The target was a STAS/SEC14 domain-containing protein from Halobacteria.

Target sequence: MSTRTTQTESVDGVPVECTAHDAFRVWDLRAWGGDVETLTAINEAWLDHHDEPGVVGTISVFPTDVIVDGELQSFISEGWNEAGEAAGLQYLAIVGSGLASRAVKQQMTVPDLTVEVFREVEPAVEWLDEQTA

Starting minibinder sequence: SELTPPERYYFPALERFHESVRRALEAREEARRSGSPEALREARRARRRALFRGSMTLVGAREARRPASDVREIRRLVALVQ

The predicted pose of the binder on its target:
């Protein structure tokens, strides 16, 4: 029987929801305002959550009210590449609309990582359930 | 004088990286002394945090155009933590 647990972490005053599934975590970044120091702290907290055996995937939900330009896209992808390689991440679902999500996917370089982009969280959860079954 | 946006990221990032190195080395030493599963887990986590912070500090150093000597010192500390 699968049990979901959602916790909210406060990272530099930003509420970040993390929902635990058996083999993956959903990280809701919709309250993040685009600050790169805060994102670094979020990625560090993410690493603590991906120290558990059997956790191989992540769903990251992009904010809808932050302009994610090319410089921010590069910063996001560099941080996610470093954290993902450190954790041995195997699956990443990026939930967001528009070109920013695809641009970040295009810049992911973690060895053996499968990255997919979704418009909504529910299809991303279904995808990871299938990949990690 | 005013800091550029890359420098506003870099200098606090470097400070946090230095602290993460200290914590990683202390946790490693405690794990060596005690051998307890809890100390081993903490050492692993502290090492991962320091390596991640080191990588992000190198990103910041590149963007802030830091001299090669600064980059070499960051890399030396990364190697020490590994």

All structures and binding outcomes here were predicted from models of the target–binder complex, and none was measured.

## Design 1: position 8

R8→A was predicted to weaken binding greatly relative to the starting design. In the binder's first helix, R8 had only grazed target E37, yet with alanine the binder could not be placed reliably. So marginal a contact did not explain the loss.

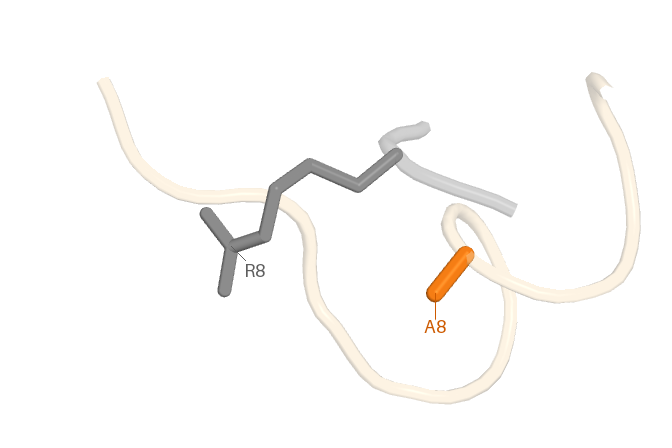
R8→A, with the old side chain gray and the new one orange; target residues, blue in the close-ups, are too distant to appear here. Throughout, dashed lines are the polar contacts of just the one model drawn; only those that persist from model to model count as bonds in the text.

## Design 2: position 45

R45→F, in the second helix, was superior by the score and became the baseline. The arginine had brushed target D48 and D51, whereas phenylalanine rested against D51.

Binder R48 also traded its salt bridge with target D51 for contact with L47 and hydrogen bonds to the backbone of L47 and H50. Binder R49 lost its packing against target E44, and binder R62 its salt bridge with target E78. The benefit may have come from the ring, this rearrangement, or both.

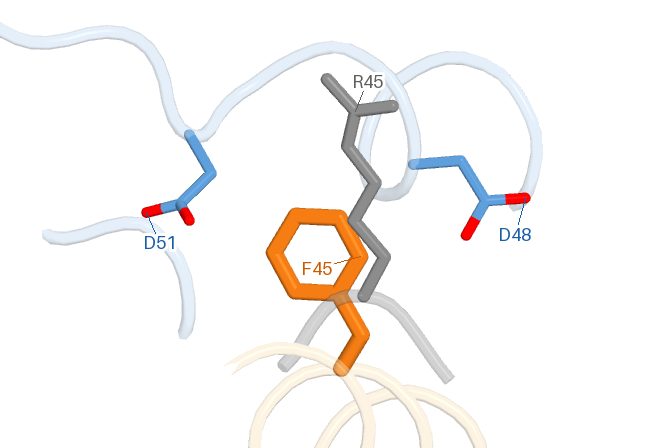
R45→F beside target D48 and D51.

## Design 3: position 52

Predicted binding weakened sharply with F52→A. From the second helix, the phenylalanine had reached target T40, N43, E44, L47, G79, E82 and A83, bridging two helices. No dependable binding mode remained, probably because a methyl group could not fill that space.

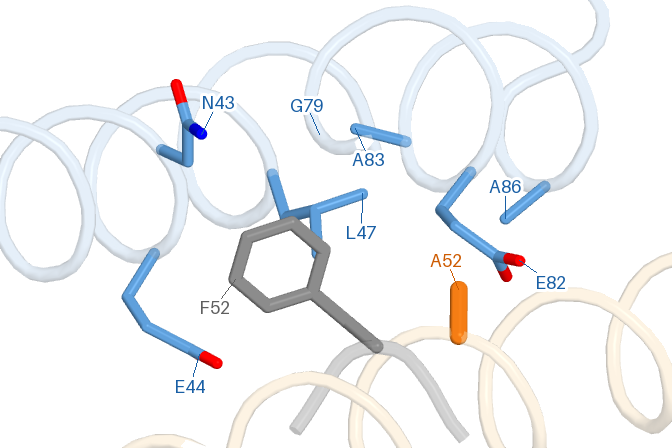
F52→A amid target N43, E44, L47, G79, E82, A83 and A86.

## Design 4: position 12

P12→W was predicted to strengthen binding and was carried into the baseline. The proline, in the first helix, had made no consistent target contact, while tryptophan lay against target E37 and T40. Its broad ring plausibly extended the buried surface, and removing proline may also have steadied the helix.

Salt bridges formed from binder R16, R48 and R62 to target E44, D51 and E78, respectively. Meanwhile, binder R48 lost its contacts with target H50 and A86, and binder E63 left target E71.

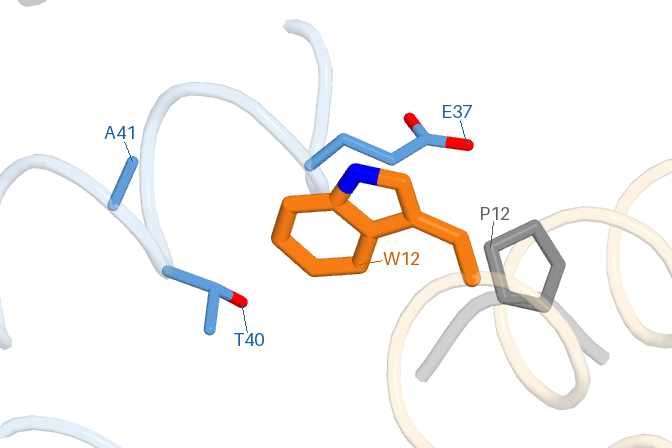
P12→W near target E37, T40 and A41.

## Design 5: positions 49, 52, 53 and 62

R49→S/F52→H/R53→V/R62→N was far inferior by the score, and its position on the target was uncertain. Binder R49, R53 and R62 had formed salt bridges with target D48, E44 and E78, respectively. All three charges disappeared, while the ring at binder position 52 became smaller and more polar. Any of these changes could have contributed.

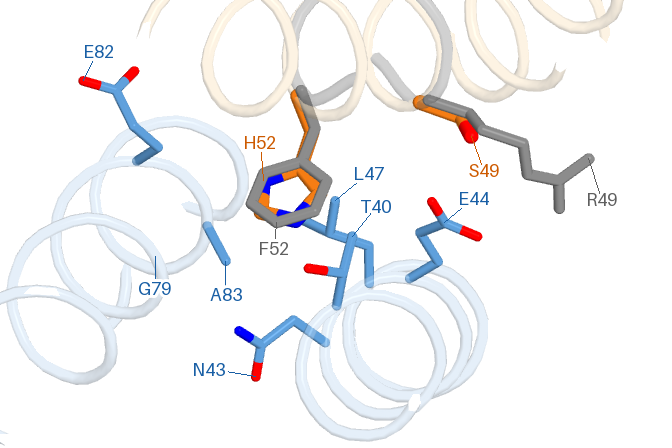
F52→H and R49→S, overlaid on the baseline pose, with target T40, N43, E44, L47, G79, E82 and A83.

## Design 6: position 9

Y9→D was predicted to weaken binding severely. The tyrosine, in the first helix, had nestled against target V36, E37 and F75 and hydrogen-bonded to T40. Aspartate yielded no trustworthy complex. It lacked the ring's reach and nonpolar surface, and its charge was probably unwelcome near target E37.

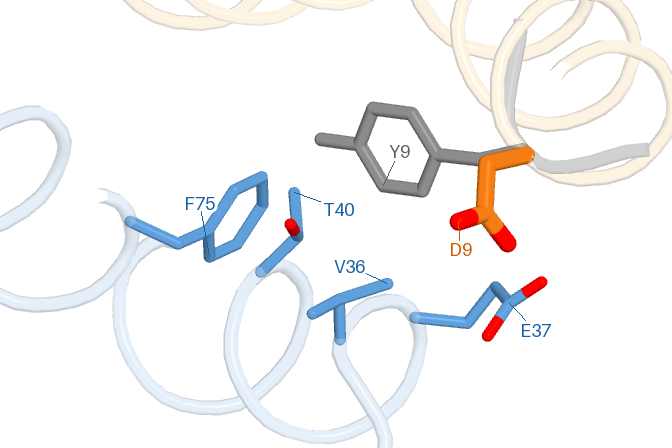
Y9→D, superimposed on the baseline pose, with target V36, E37, T40 and F75.

## Design 7: position 52

By the score, F52→S was much inferior to the baseline. Serine left the binder without a well-defined placement, as alanine had. The two results together suggested that the site around target L47 and A83 needed bulk that a small side chain, polar or not, could not supply.

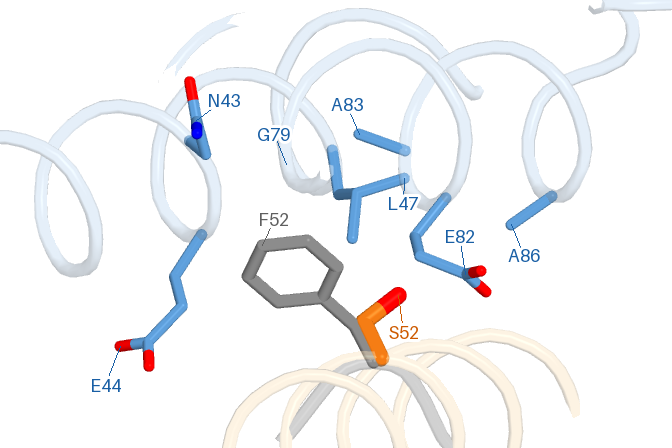
F52→S, overlaid on the baseline pose, among target N43, E44, L47, G79, E82, A83 and A86.

## Design 8: positions 11, 45, 55 and 63

F11→D/F45→K/S55→E/E63→R was superior by the score, and all four replacements entered the baseline. Binder E63, in the second helix, had had no stable partner, but arginine formed a salt bridge with target E71 and leaned against F75. This charge reversal suited the acidic surface and was a plausible source of the gain, although it was not tested alone.

Binder position 11 had no persistent target contact before or after, and binder K45 only skimmed target D51, where phenylalanine had packed. Binder E55 still touched target E82, but exchanged serine's hydrogen bond for a close approach of like charges. Elsewhere, binder R48 regained target A86, binder R44 lost its salt bridge with target D51, and binder F52 lost contact with target G79. An improved combination could thus include changes that looked unhelpful individually.

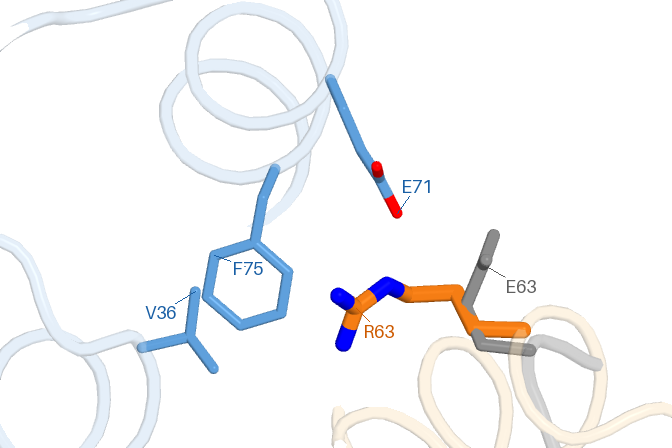
E63→R beside target V36, E71 and F75.

## Design 9: position 56

A large drop in predicted binding followed M56→F. The methionine, in the second helix, had fitted against target T40, F75 and G79. Phenylalanine was also hydrophobic, but gave no reliable arrangement of the complex. The site may have required methionine's slender, flexible shape.

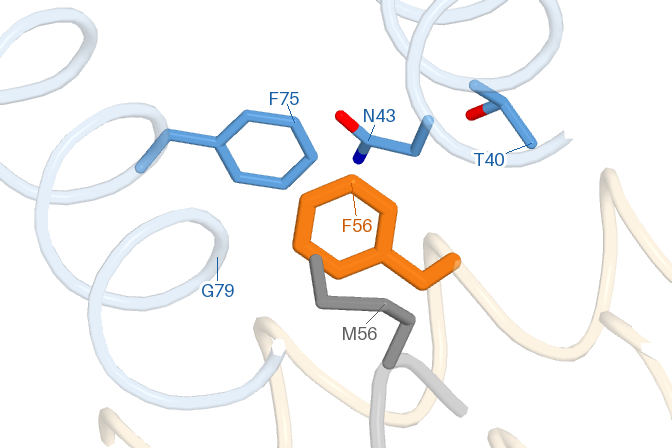
M56→F with target T40, N43, F75 and G79.

## Design 10: positions 8, 9, 48 and 56

R8→Y/Y9→Q/R48→E/M56→Y was predicted to weaken binding greatly, and the binding mode became uncertain. The design altered binder R8 near target E37, removed the Y9 ring and put a rigid ring in place of M56. It also replaced binder R48, which had hydrogen-bonded to the backbone of target L47, with an acid poorly suited to that role. These effects could not be separated.

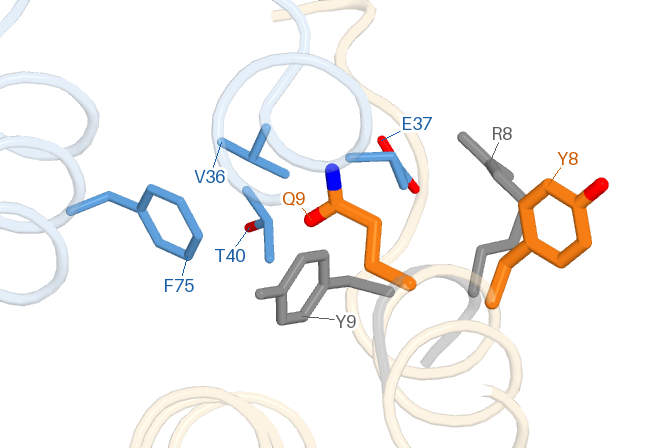
Y9→Q and R8→Y, laid over the baseline pose, with target V36, E37, T40 and F75.

## Design 11: positions 8, 16, 49 and 55

R8→P/R16→K/R49→E/E55→Q proved far inferior by the score, with no convincing placement on the target. Binder R49 had paired with target D48, so glutamate there risked repulsion, and proline at binder position 8 could have distorted the first helix. The other replacements looked milder: lysine kept the charge that binder R16 had offered target E44, and glutamine removed an acid beside target E82.

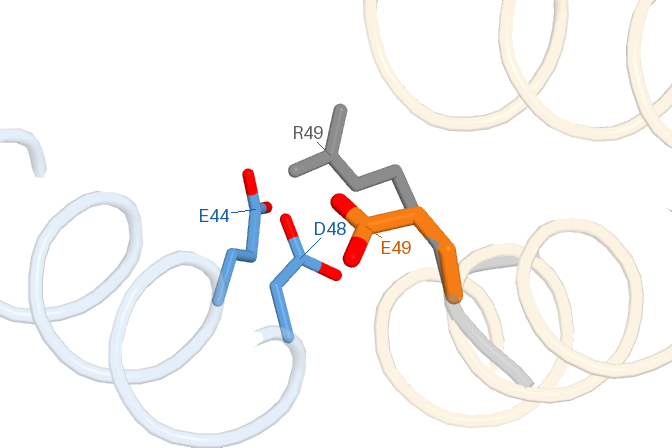
R49→E, superimposed on the baseline pose, near target E44 and D48.

## Design 12: position 56

M56→P was predicted to weaken binding drastically, leaving the complex ill-defined. Proline probably could not reproduce methionine's reach toward target T40, F75 and G79, and it may have kinked the binder's second helix. As with phenylalanine, being nonpolar appeared insufficient.

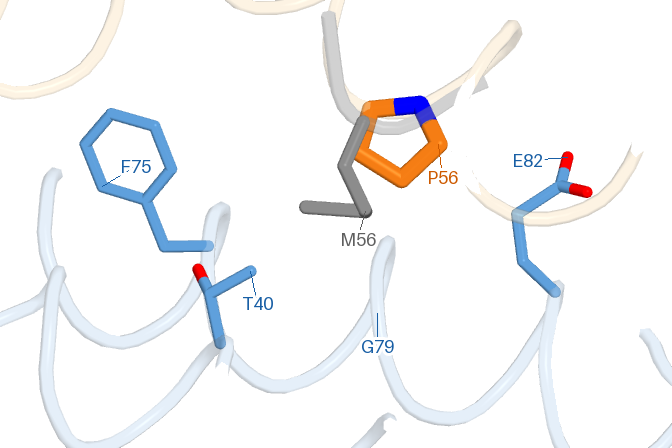
M56→P near target T40, F75, G79 and E82.

## Design 13: positions 41, 53, 62 and 63

The score placed R41→G/R53→I/R62→F/R63→G far below the baseline, and no reliable complex emerged. Binder R41 had made no lasting target contact, but R53, R62 and R63 had paired with target E44, E78 and E71, respectively. Losing those salt bridges was a likely cause, though the new glycines might also have loosened the second helix.

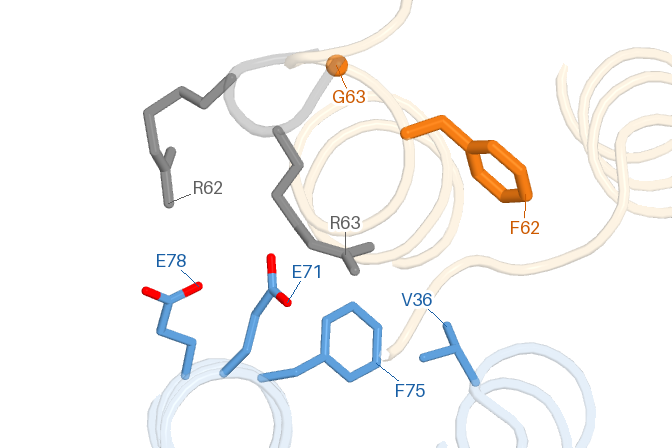
R63→G and R62→F with target V36, E71, F75 and E78.

## Design 14: position 55

E55→Q left predicted binding essentially unchanged and was not adopted. Glutamine kept the contact with target E82 without the like-charge pairing, while binder R48 lost contact with target A86. The apparent repulsion therefore seemed to cost little, and this replacement alone was unlikely to explain the outcome of design 11.

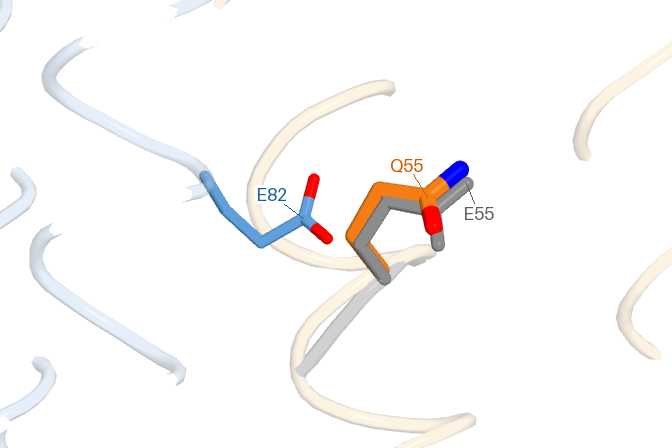
E55→Q beside target E82.

## Design 15: positions 9, 16, 53 and 62

With Y9→K/R16→Y/R53→Y/R62→K, predicted binding weakened greatly and the binder's placement became unreliable. Binder R16 and R53 had both formed salt bridges with target E44, which tyrosines could not replace. Lysine preserved the charge at binder position 62, but at position 9 it removed the ring beside target V36 and F75. No single replacement could be blamed.

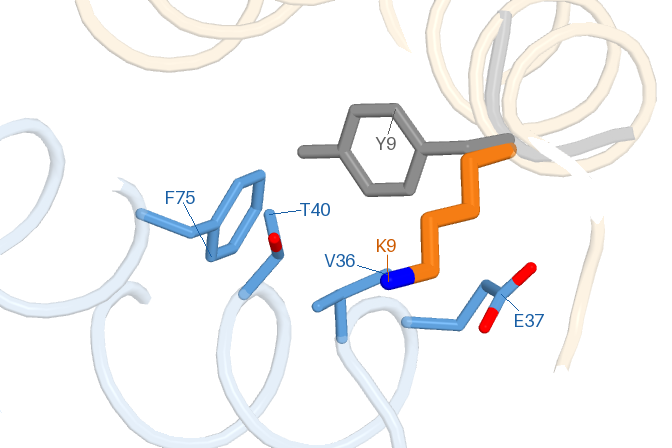
Y9→K, overlaid on the baseline pose, with target V36, E37, T40 and F75.

## Design 16: positions 9, 52, 56 and 63

Y9→L/F52→M/M56→R/R63→K was markedly inferior by the score and gave no credible binding mode. Binder positions 9 and 52 stayed hydrophobic but lost their rings, and leucine could not hydrogen-bond to target T40. Arginine brought a charge to the largely nonpolar site of binder M56, while lysine shortened the side chain facing target E71. Together, these changes probably spoiled the central fit.

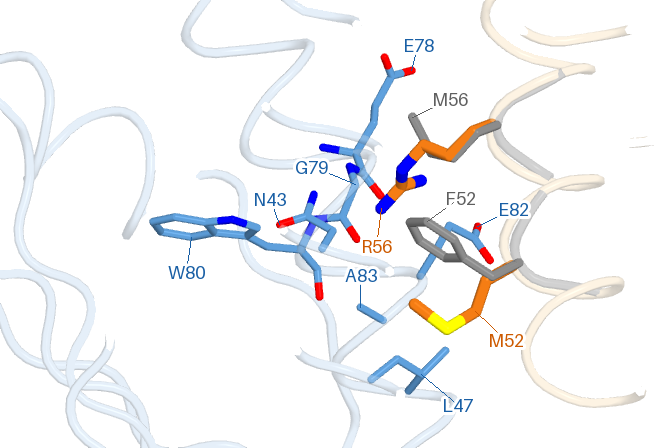
F52→M and M56→R, laid over the baseline pose, with target N43, L47, E78, G79, W80, E82 and A83.

## Design 17: position 41

R41→V was about level with the baseline by the score and was not kept. Neither side chain, in the second helix, touched the target consistently. Binder R44 regained its salt bridge with target D51, without an evident benefit.

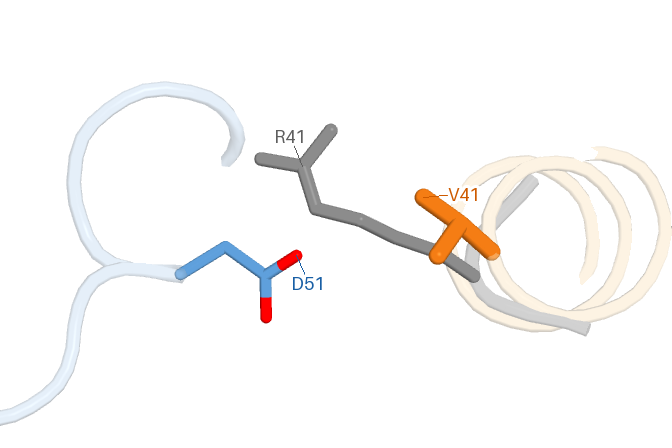
R41→V with target D51.

## The final design and the target's preferences

Design 8 was the best overall. It carried F11→D/P12→W/R45→K/S55→E/E63→R relative to the start, had a confidently modeled interface, and was predicted to bind far more strongly.

Final sequence: SELTPPERYYDWALERFHESVRRALEAREEARRSGSPEALREARKARRRALFRGEMTLVGARRARRPASDVREIRRLVALVQ

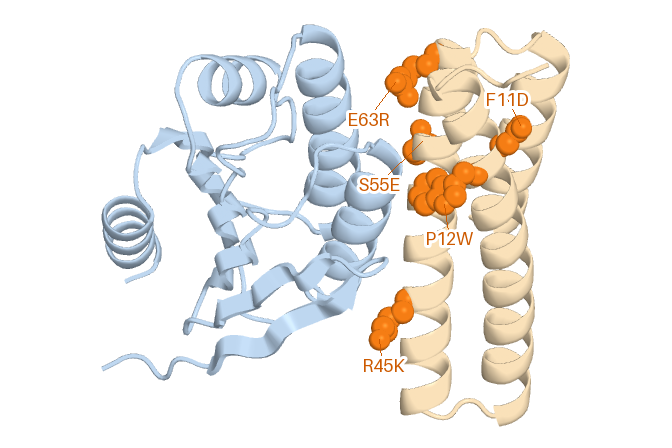
The final complex, with the target pale blue, the binder pale orange and side chains that differ from the start as orange spheres.

The predictions favored a closely fitted core of three binder residues: tyrosine at 9 against target V36, E37, T40 and F75; phenylalanine at 52 by target L47 and A83; and flexible methionine at 56 against target T40, F75 and G79. Tryptophan at binder position 12 extended this surface, and binder V59 lay against target F75 and E78.

Around the core, the models favored arginines facing the target's acids: binder R16 and R53 with E44, R49 with D48, R62 with E78, and R63 with E71. Binder R48 engaged the backbone of target L47. Support for these was less direct, since they were replaced only in combinations. Binder positions 41, 45 and 55 accepted some variation.

The predictions argued against small side chains at binder position 52, an acid at 9, a ring or proline at 56, and stripping several arginines at once. They also favored keeping binder R8, despite its slight contact with the target.